Antibody Fv variants against a HicA family toxin

An arginine on one strand of the target, a bacterial addiction module toxin of the HicA family, meets the starting antibody in three ways: through a salt bridge, a hydrogen bond to the antibody backbone, and nonpolar packing. The site also includes a leucine and a helix bearing an aspartate and a glutamate side by side. All structures and effects on binding described here are a prediction model's presumably reasonable guesses, and none is measured.

Target sequence: MPKLPHLSGAAVVKALEKLGFVKVRQSGSHVIMRRGSKGCVVPMHGEVKVGTLAGLLRQADISPDEFIAVL

Starting design: VH: QVQLQQSGPRLVRPSQTLSLTCAISGDSVSGRVYYWNWIRQSPSRGLEWLGYTWLASSQSNDYAVSVKSRITVNPDTSRNQFTLQLNSVTPEDTALYYCARGRIGRPLEYWGQGTLVTVSS VL: QSALTQPASVSGSPGQSITISCTGTSSDGGDLDMVSWYQQHPDKAPKVLLYYDSKRASGVSSRFSGSKSGNTASLTISGLQAEDQADYHCSSDLNMRRIVFGGGTKLTVL

Antibody residues carry the prefix H: (heavy chain) or L: (light chain), and target residues have none. Numbering runs sequentially along each chain. Each round mutates the working design, meaning the best so far, and is compared with it.

Round 1. H:R106G replaces a CDR-H3 arginine with no lasting target contact, and L:M34V shortens a CDR-L1 methionine lying against Arg35 and Gly36. Computed binding goes up, and both mutations are kept. L:Val34 still touches Arg35, while H:Gly106 has no steady partner. L:Asn95 gains a hydrogen bond to Asp61 and L:Met96 reaches Leu19, although H:Ser57 loses a hydrogen bond to Asp65. The smaller residues may let CDR-L3 settle closer, but neither can be credited alone.

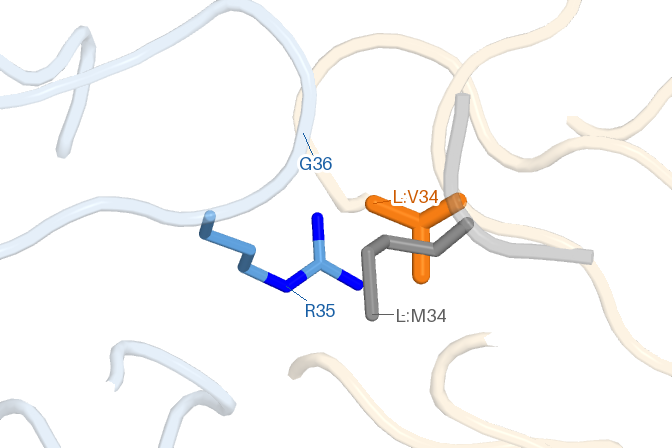
L:M34V beside Arg35 and Gly36, with the old side chain in gray, the new one in orange and target residues in blue. Here and below, any dashes link polar atoms that lie close in one sampled model; some don't hold up in repeat predictions, and the text doesn't count them.

Round 2. H:R32Y puts a tyrosine in CDR-H1, where the arginine rests on Ala69. The variant ranks far lower and is dropped. It has no reliable modelled pose, so contacts cannot explain the result. A rigid ring may fit beside this acidic helix less easily than a flexible, positive side chain.

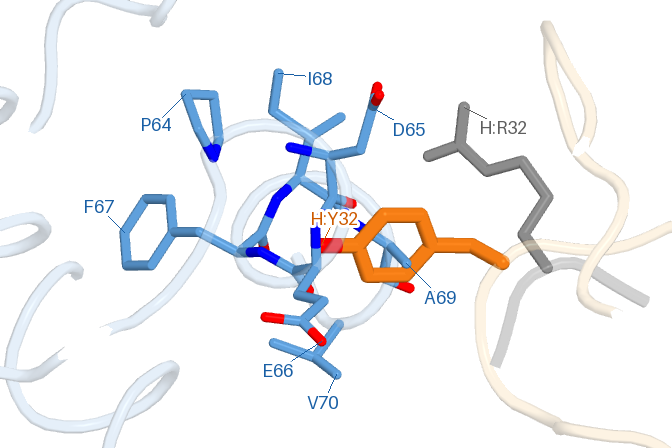
H:R32Y, laid onto the earlier design's pose, with the target stretch from Pro64 to Val70.

Round 3. In CDR-L3, L:M96F exchanges a methionine that touches Leu19, Arg35 and Ile62 for phenylalanine. Predicted affinity is much lower, so the methionine stays. The antibody cannot be placed on the target with confidence. Both residues are hydrophobic, which suggests that shape matters here: methionine can bend among its neighbours in ways that a flat ring cannot.

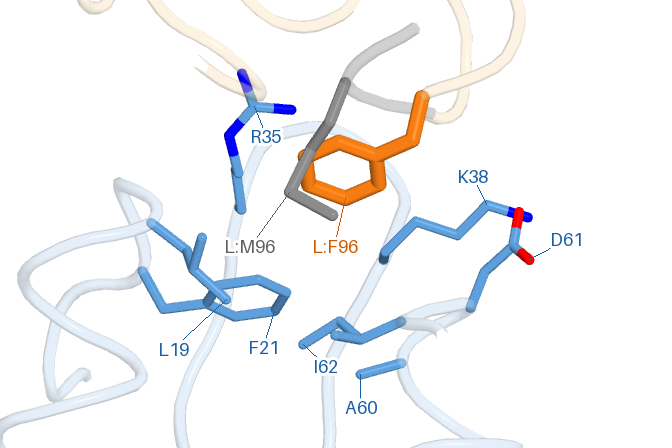
L:M96F, superimposed on the earlier design's pose, among target residues including Leu19, Arg35 and Ile62.

Round 4. H:S60K introduces lysine at a CDR-H2 position where serine makes no consistent contact. The modelled interaction gets stronger, and the mutation joins the working design. H:Lys60 forms a salt bridge with Asp65, and H:Ser57 regains its hydrogen bond to the same residue. The long, positive side chain probably helps by reaching a carboxylate too distant for serine.

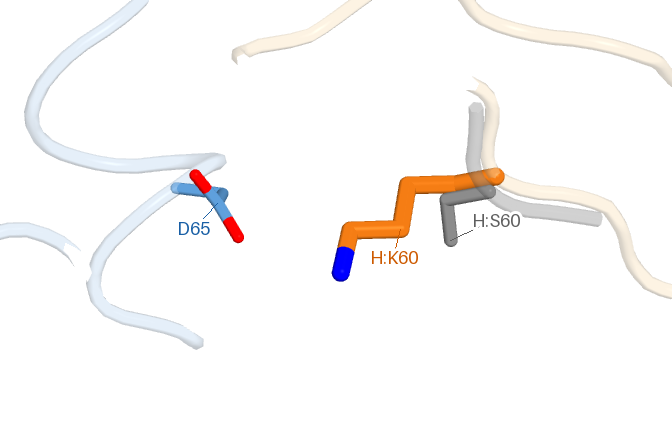
H:S60K and the target's Asp65.

Round 5. L:V34E places an acid where valine touches Arg35, and L:Y52F removes the hydroxyl from a CDR-L2 tyrosine lying on Gly20. This variant is predicted to bind far more weakly, and neither mutation is kept. L:Glu34 forms salt bridges with Arg35 and Lys38, L:Phe52 moves onto Arg35, and L:Asp33 pairs with Lys38 but also nears the like-charged Asp61. Meanwhile H:Gly105 loses its backbone hydrogen bond to Arg35, and H:Ala56 and H:Ser57 lose contacts with Asp65. The new charge pairs seem to come at the heavy chain's expense.

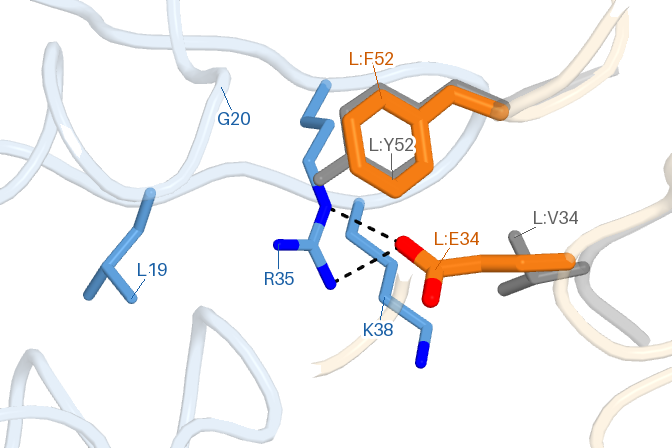
L:V34E and L:Y52F near Leu19, Gly20, Arg35 and Lys38, with the old binder laid onto the new pose.

Round 6. H:S57K replaces the serine hydrogen-bonded to Asp65, while L:R97K replaces an arginine that forms salt bridges with Asp61 and Glu66 and bonds to the Asp61 backbone. Computed binding goes down sharply, and the pair is discarded. H:Lys57 finds no steady partner, and L:Lys97 retains only the bridge to Glu66. Both positions lose polar contacts, so this round cannot divide the cost between them.

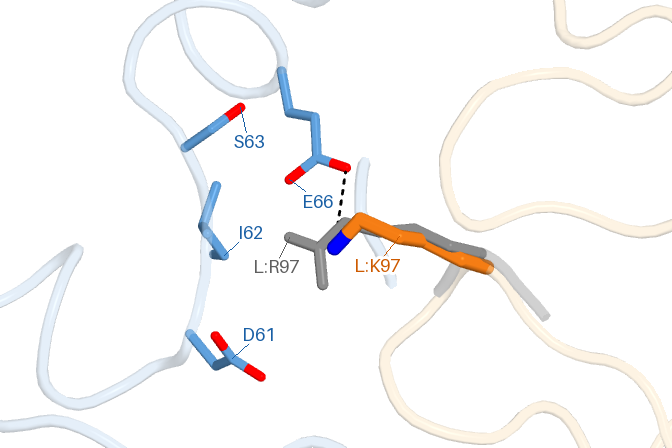
L:R97K with Asp61, Ile62, Ser63 and Glu66.

Round 7. H:R103L swaps leucine for a CDR-H3 arginine that only grazes Lys18. The result ranks far lower, leaving the working design unchanged. No dependable pose emerges, and so faint a contact does not explain the loss. The arginine may support the loop's conformation or supply useful charge near an acidic surface.

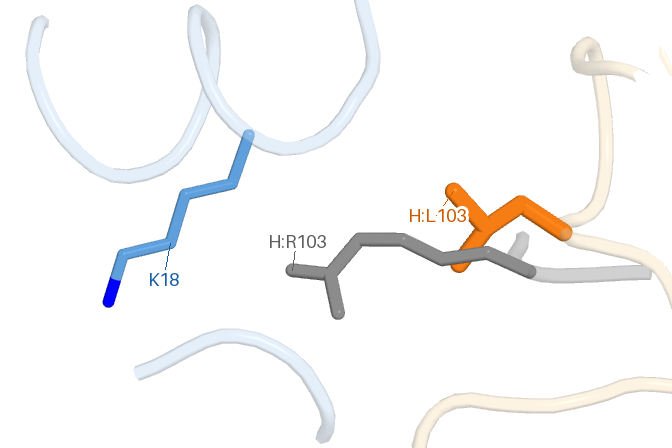
H:R103L beside Lys18, with the variant placed on the earlier design's pose.

Round 8. L:N95T changes an asparagine that sits against Asp61, and L:M96F again replaces the methionine among Leu19, Arg35 and Ile62. Predicted affinity is lower, and both are set aside. L:Thr95 hardly reaches Asp61, while L:Phe96 contacts Arg35, Ile62 and Glu66 but misses Leu19. The ring can thus be accommodated in this pairing, though the reduced contact with Leu19 and Asp61 may be costly.

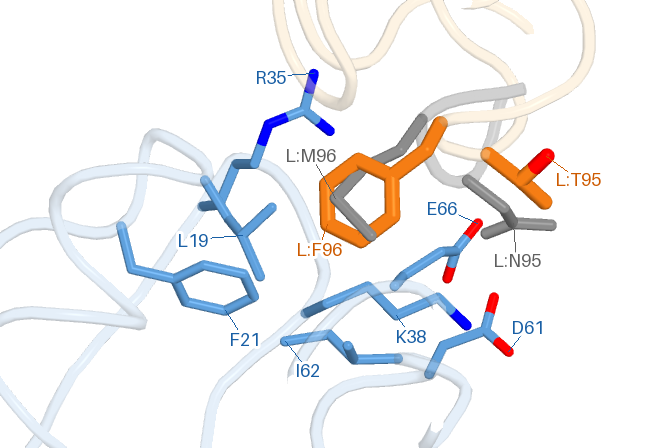
L:N95T and L:M96F with target residues including Leu19, Arg35, Asp61, Ile62 and Glu66.

Round 9. H:A56K puts lysine in place of a CDR-H2 alanine that abuts Asp65. The modelled interaction gets weaker, so alanine is retained. H:Lys56 keeps the packing and adds a salt bridge to Asp65, but the hydrogen bond from H:Ser57 disappears. Since Asp65 already pairs with H:Lys60, another lysine plausibly brings more crowding than attraction.

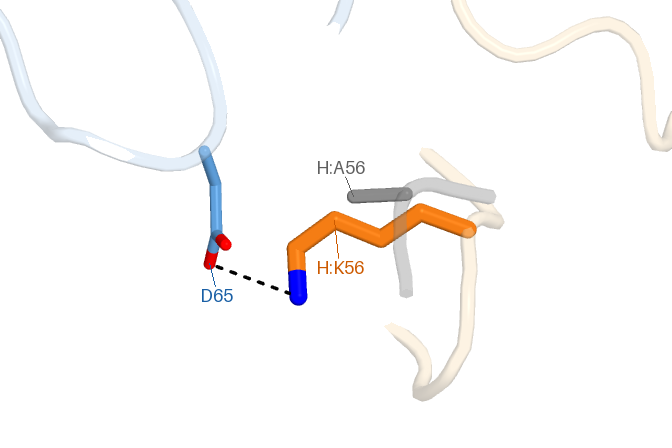
H:A56K next to Asp65.

Round 10. L:V34G removes the side chain that leans on Arg35. The variant is predicted to bind much more weakly and is not kept. Glycine scarcely touches Arg35. Elsewhere H:Arg32 gains a salt bridge to Asp65, and L:Tyr52 reaches Leu19 and bonds to the Lys18 backbone. These gains apparently cannot offset the lost packing, and glycine may also loosen CDR-L1.

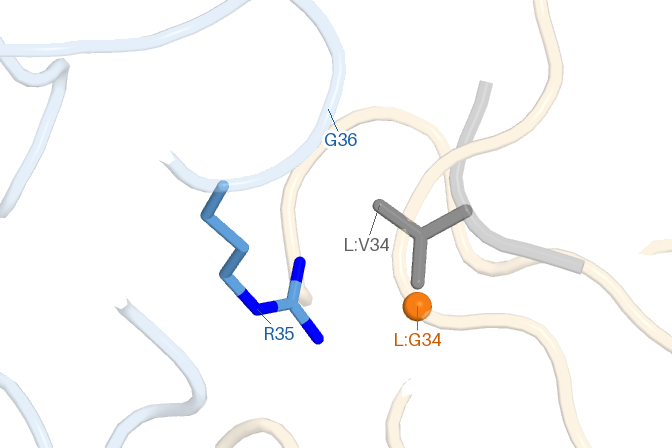
L:V34G with Arg35 and Gly36.

Round 11. H:G102R adds a long, charged side chain to CDR-H3, where glycine has no regular target contact. This variant ranks higher and becomes the working design. H:Arg102 lies near Arg35, which should be repulsive, while L:Asp33 gains packing against Ser37 and L:Met96 leaves Ile62. These contacts do not readily explain the gain. One possibility is that replacing glycine steadies the loop.

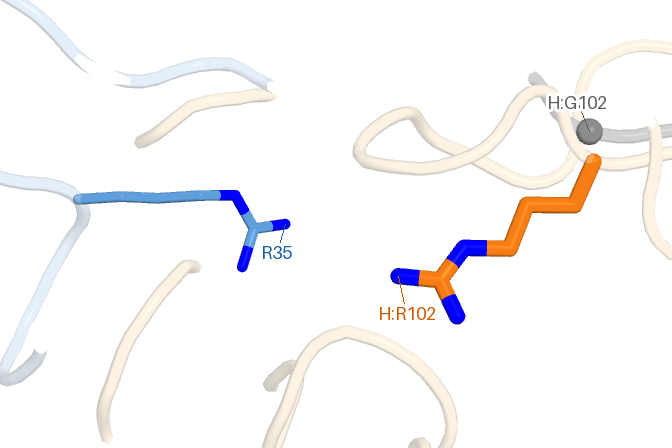
H:G102R and the target's Arg35.

Round 12. H:R103V removes an arginine that now hydrogen-bonds to the Lys18 backbone, and H:I104N puts a polar residue where isoleucine lies against Leu19 and Glu66. Computed binding goes down steeply, and neither is carried forward. H:Val103 has no lasting contact. H:Asn104 hydrogen-bonds to Arg35, Glu66 and the Asp61 backbone, but both it and L:Met96 are out of touch with Leu19. The added polar bonds may be a poor trade for covering that leucine, though either mutation could contribute.

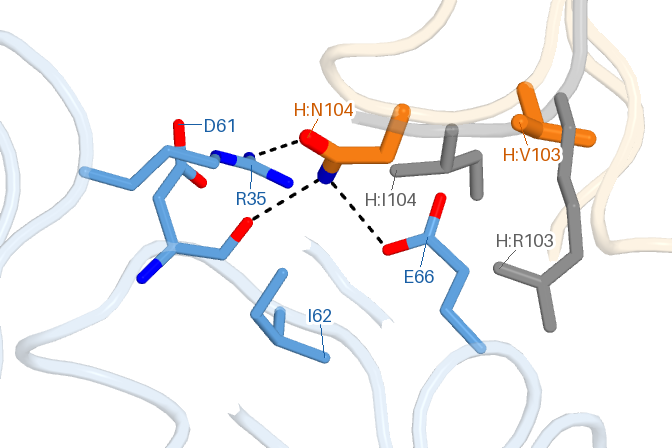
H:R103V and H:I104N with Arg35, Asp61, Ile62 and Glu66, the old binder overlaid on the new pose.

Round 13. L:R97S cuts back the arginine that bridges to Asp61 and Glu66 and bonds to the Asp61 backbone. Predicted affinity is about the same, and the working design keeps arginine. L:Ser97 only brushes Glu66, while H:Ser57 gains a backbone hydrogen bond to Asp65. The salt bridges may return little more than the cost of stripping water from their charges. This points toward H:S57K as the problem in round 6, without isolating it.

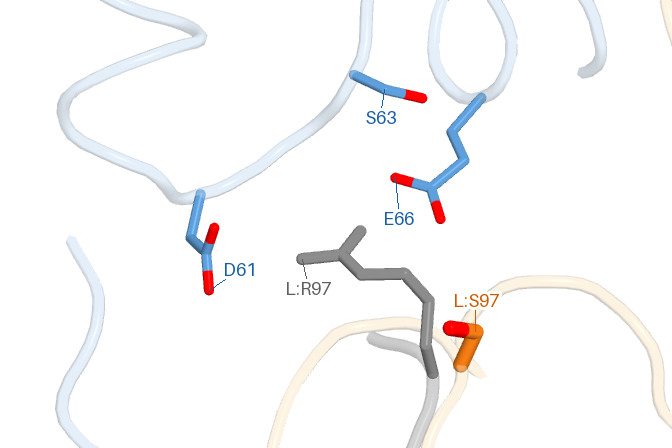
L:R97S near Asp61, Ser63 and Glu66.

Round 14. H:I104L replaces the isoleucine on Leu19 and Glu66 with its isomer. The variant ranks lower and is dropped. Leucine touches the same residues, but H:Tyr35 loses its hydrogen bond to Glu66, L:Asp33 loses its packing on Ser37, and H:Arg102 moves away from Arg35. L:Tyr52 picks up Lys18 and Leu19, and L:Met96 regains Ile62. Moving the side chain's branch point seems enough to seat the interface less favorably.

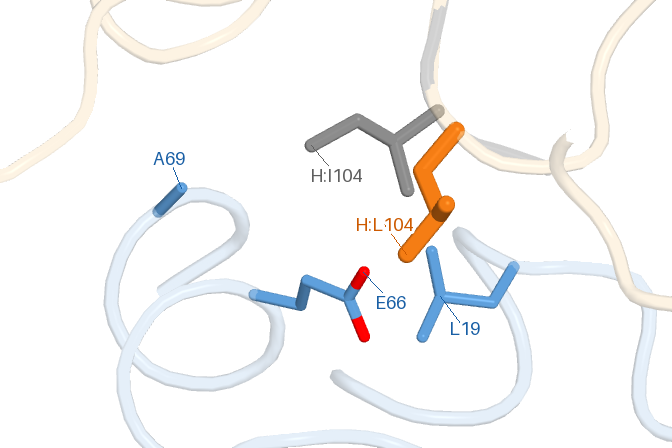
H:I104L with Leu19, Glu66 and Ala69.

Round 15. L:V34Q substitutes a longer, polar side chain for the valine against Arg35. The modelled interaction gets weaker, and valine remains. L:Gln34 still touches Arg35 and adds a hydrogen bond to the Gly20 backbone, while L:Met96 reaches Ile62. No lost contact accounts for the decline, but immobilizing and dehydrating a flexible amide may cost more than its bond returns.

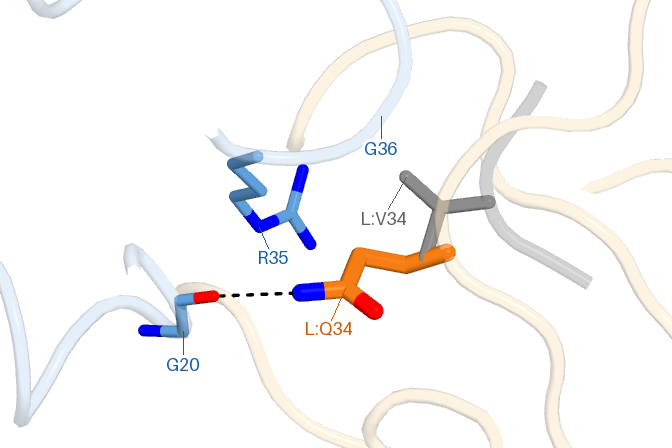
L:V34Q beside Gly20, Arg35 and Gly36.

Round 16. L:Y52R turns the tyrosine lying on Gly20 into arginine. Computed binding is essentially unchanged, and tyrosine stays. L:Arg52 covers Gly20 as well, with no other contact altered. This spot apparently does not require an aromatic ring.

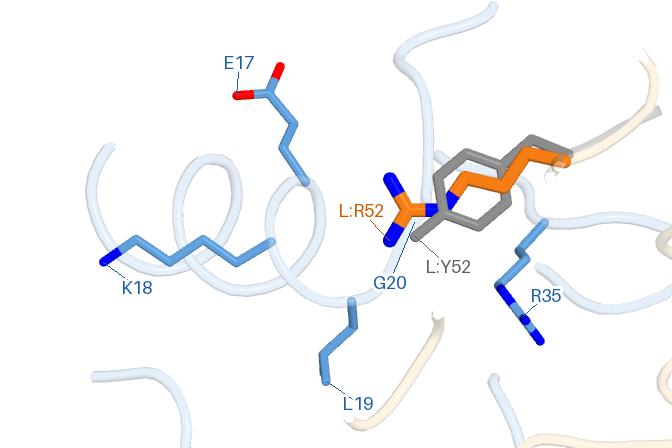
L:Y52R with Arg35 and the target stretch from Glu17 to Gly20.

Round 17. H:I104N, this time alone, replaces the isoleucine touching Leu19 and Glu66. Predicted affinity is far lower, and the mutation is not kept. H:Asn104 lies against Leu19 and Val70 and hydrogen-bonds to the Glu66 backbone. An amide is probably a poor match for these nonpolar neighbours. This mutation could account for much of the loss in round 12, leaving the effect of H:R103V uncertain.

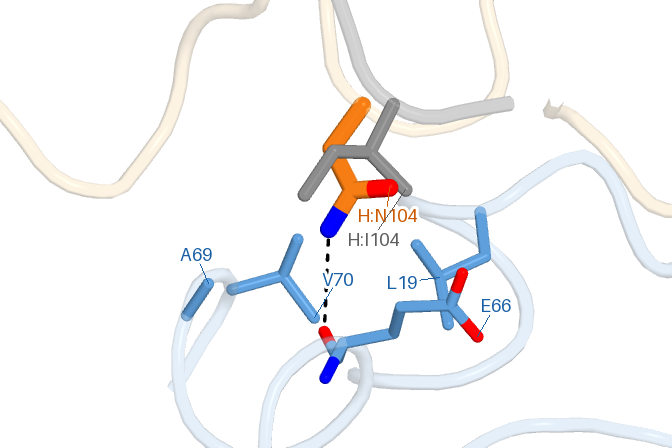
H:I104N among Leu19, Glu66, Ala69 and Val70.

The best design overall is the one from round 11, carrying H:S60K, H:G102R, H:R106G and L:M34V. It ranks far higher than the start, and its interface is modelled with confidence.

Final design: VH: QVQLQQSGPRLVRPSQTLSLTCAISGDSVSGRVYYWNWIRQSPSRGLEWLGYTWLASSQKNDYAVSVKSRITVNPDTSRNQFTLQLNSVTPEDTALYYCARRRIGGPLEYWGQGTLVTVSS VL: QSALTQPASVSGSPGQSITISCTGTSSDGGDLDVVSWYQQHPDKAPKVLLYYDSKRASGVSSRFSGSKSGNTASLTISGLQAEDQADYHCSSDLNMRRIVFGGGTKLTVL

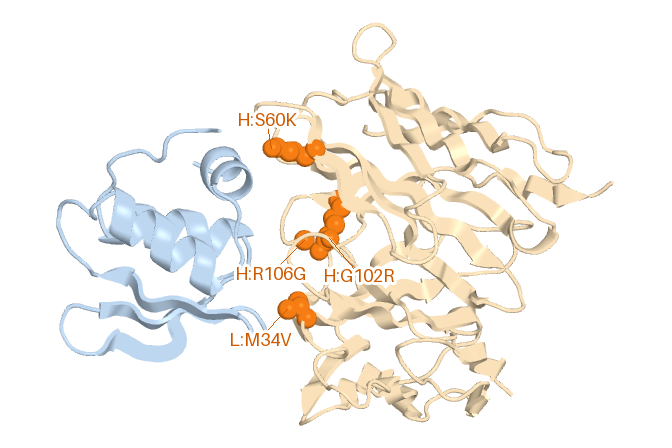
The whole final complex, with the target in pale blue, the binder in pale orange and side chains that differ from the start as orange spheres.

The predictions favor a binder that brings well-fitted nonpolar side chains to Leu19 and Arg35. H:Ile104 does better than leucine or asparagine, flexible L:Met96 better than phenylalanine, and compact L:Val34 better than glycine or glutamine. In the best model, Arg35 also receives a salt bridge from L:Asp93 and a hydrogen bond from the H:Gly105 backbone, while L:Asp33 holds the adjoining Gly36 and Ser37.

Along the acidic helix, the favored arrangement has H:Lys60 reaching Asp65, small H:Ala56 and H:Ser57 beside it, H:Trp54 lying across Asp65 and Glu66, and H:Tyr35 bonding to Glu66. The predictions also prefer H:Arg32, H:Arg102 and H:Arg103 to the alternatives tried, for reasons the contacts leave unclear. There is more freedom at L:52, which tolerates arginine, and at L:97, which tolerates serine. The changes to avoid are a second lysine crowding Asp65, polar residues at the nonpolar packing positions, and new salt bridges or hydrogen bonds that come at the expense of the existing fit.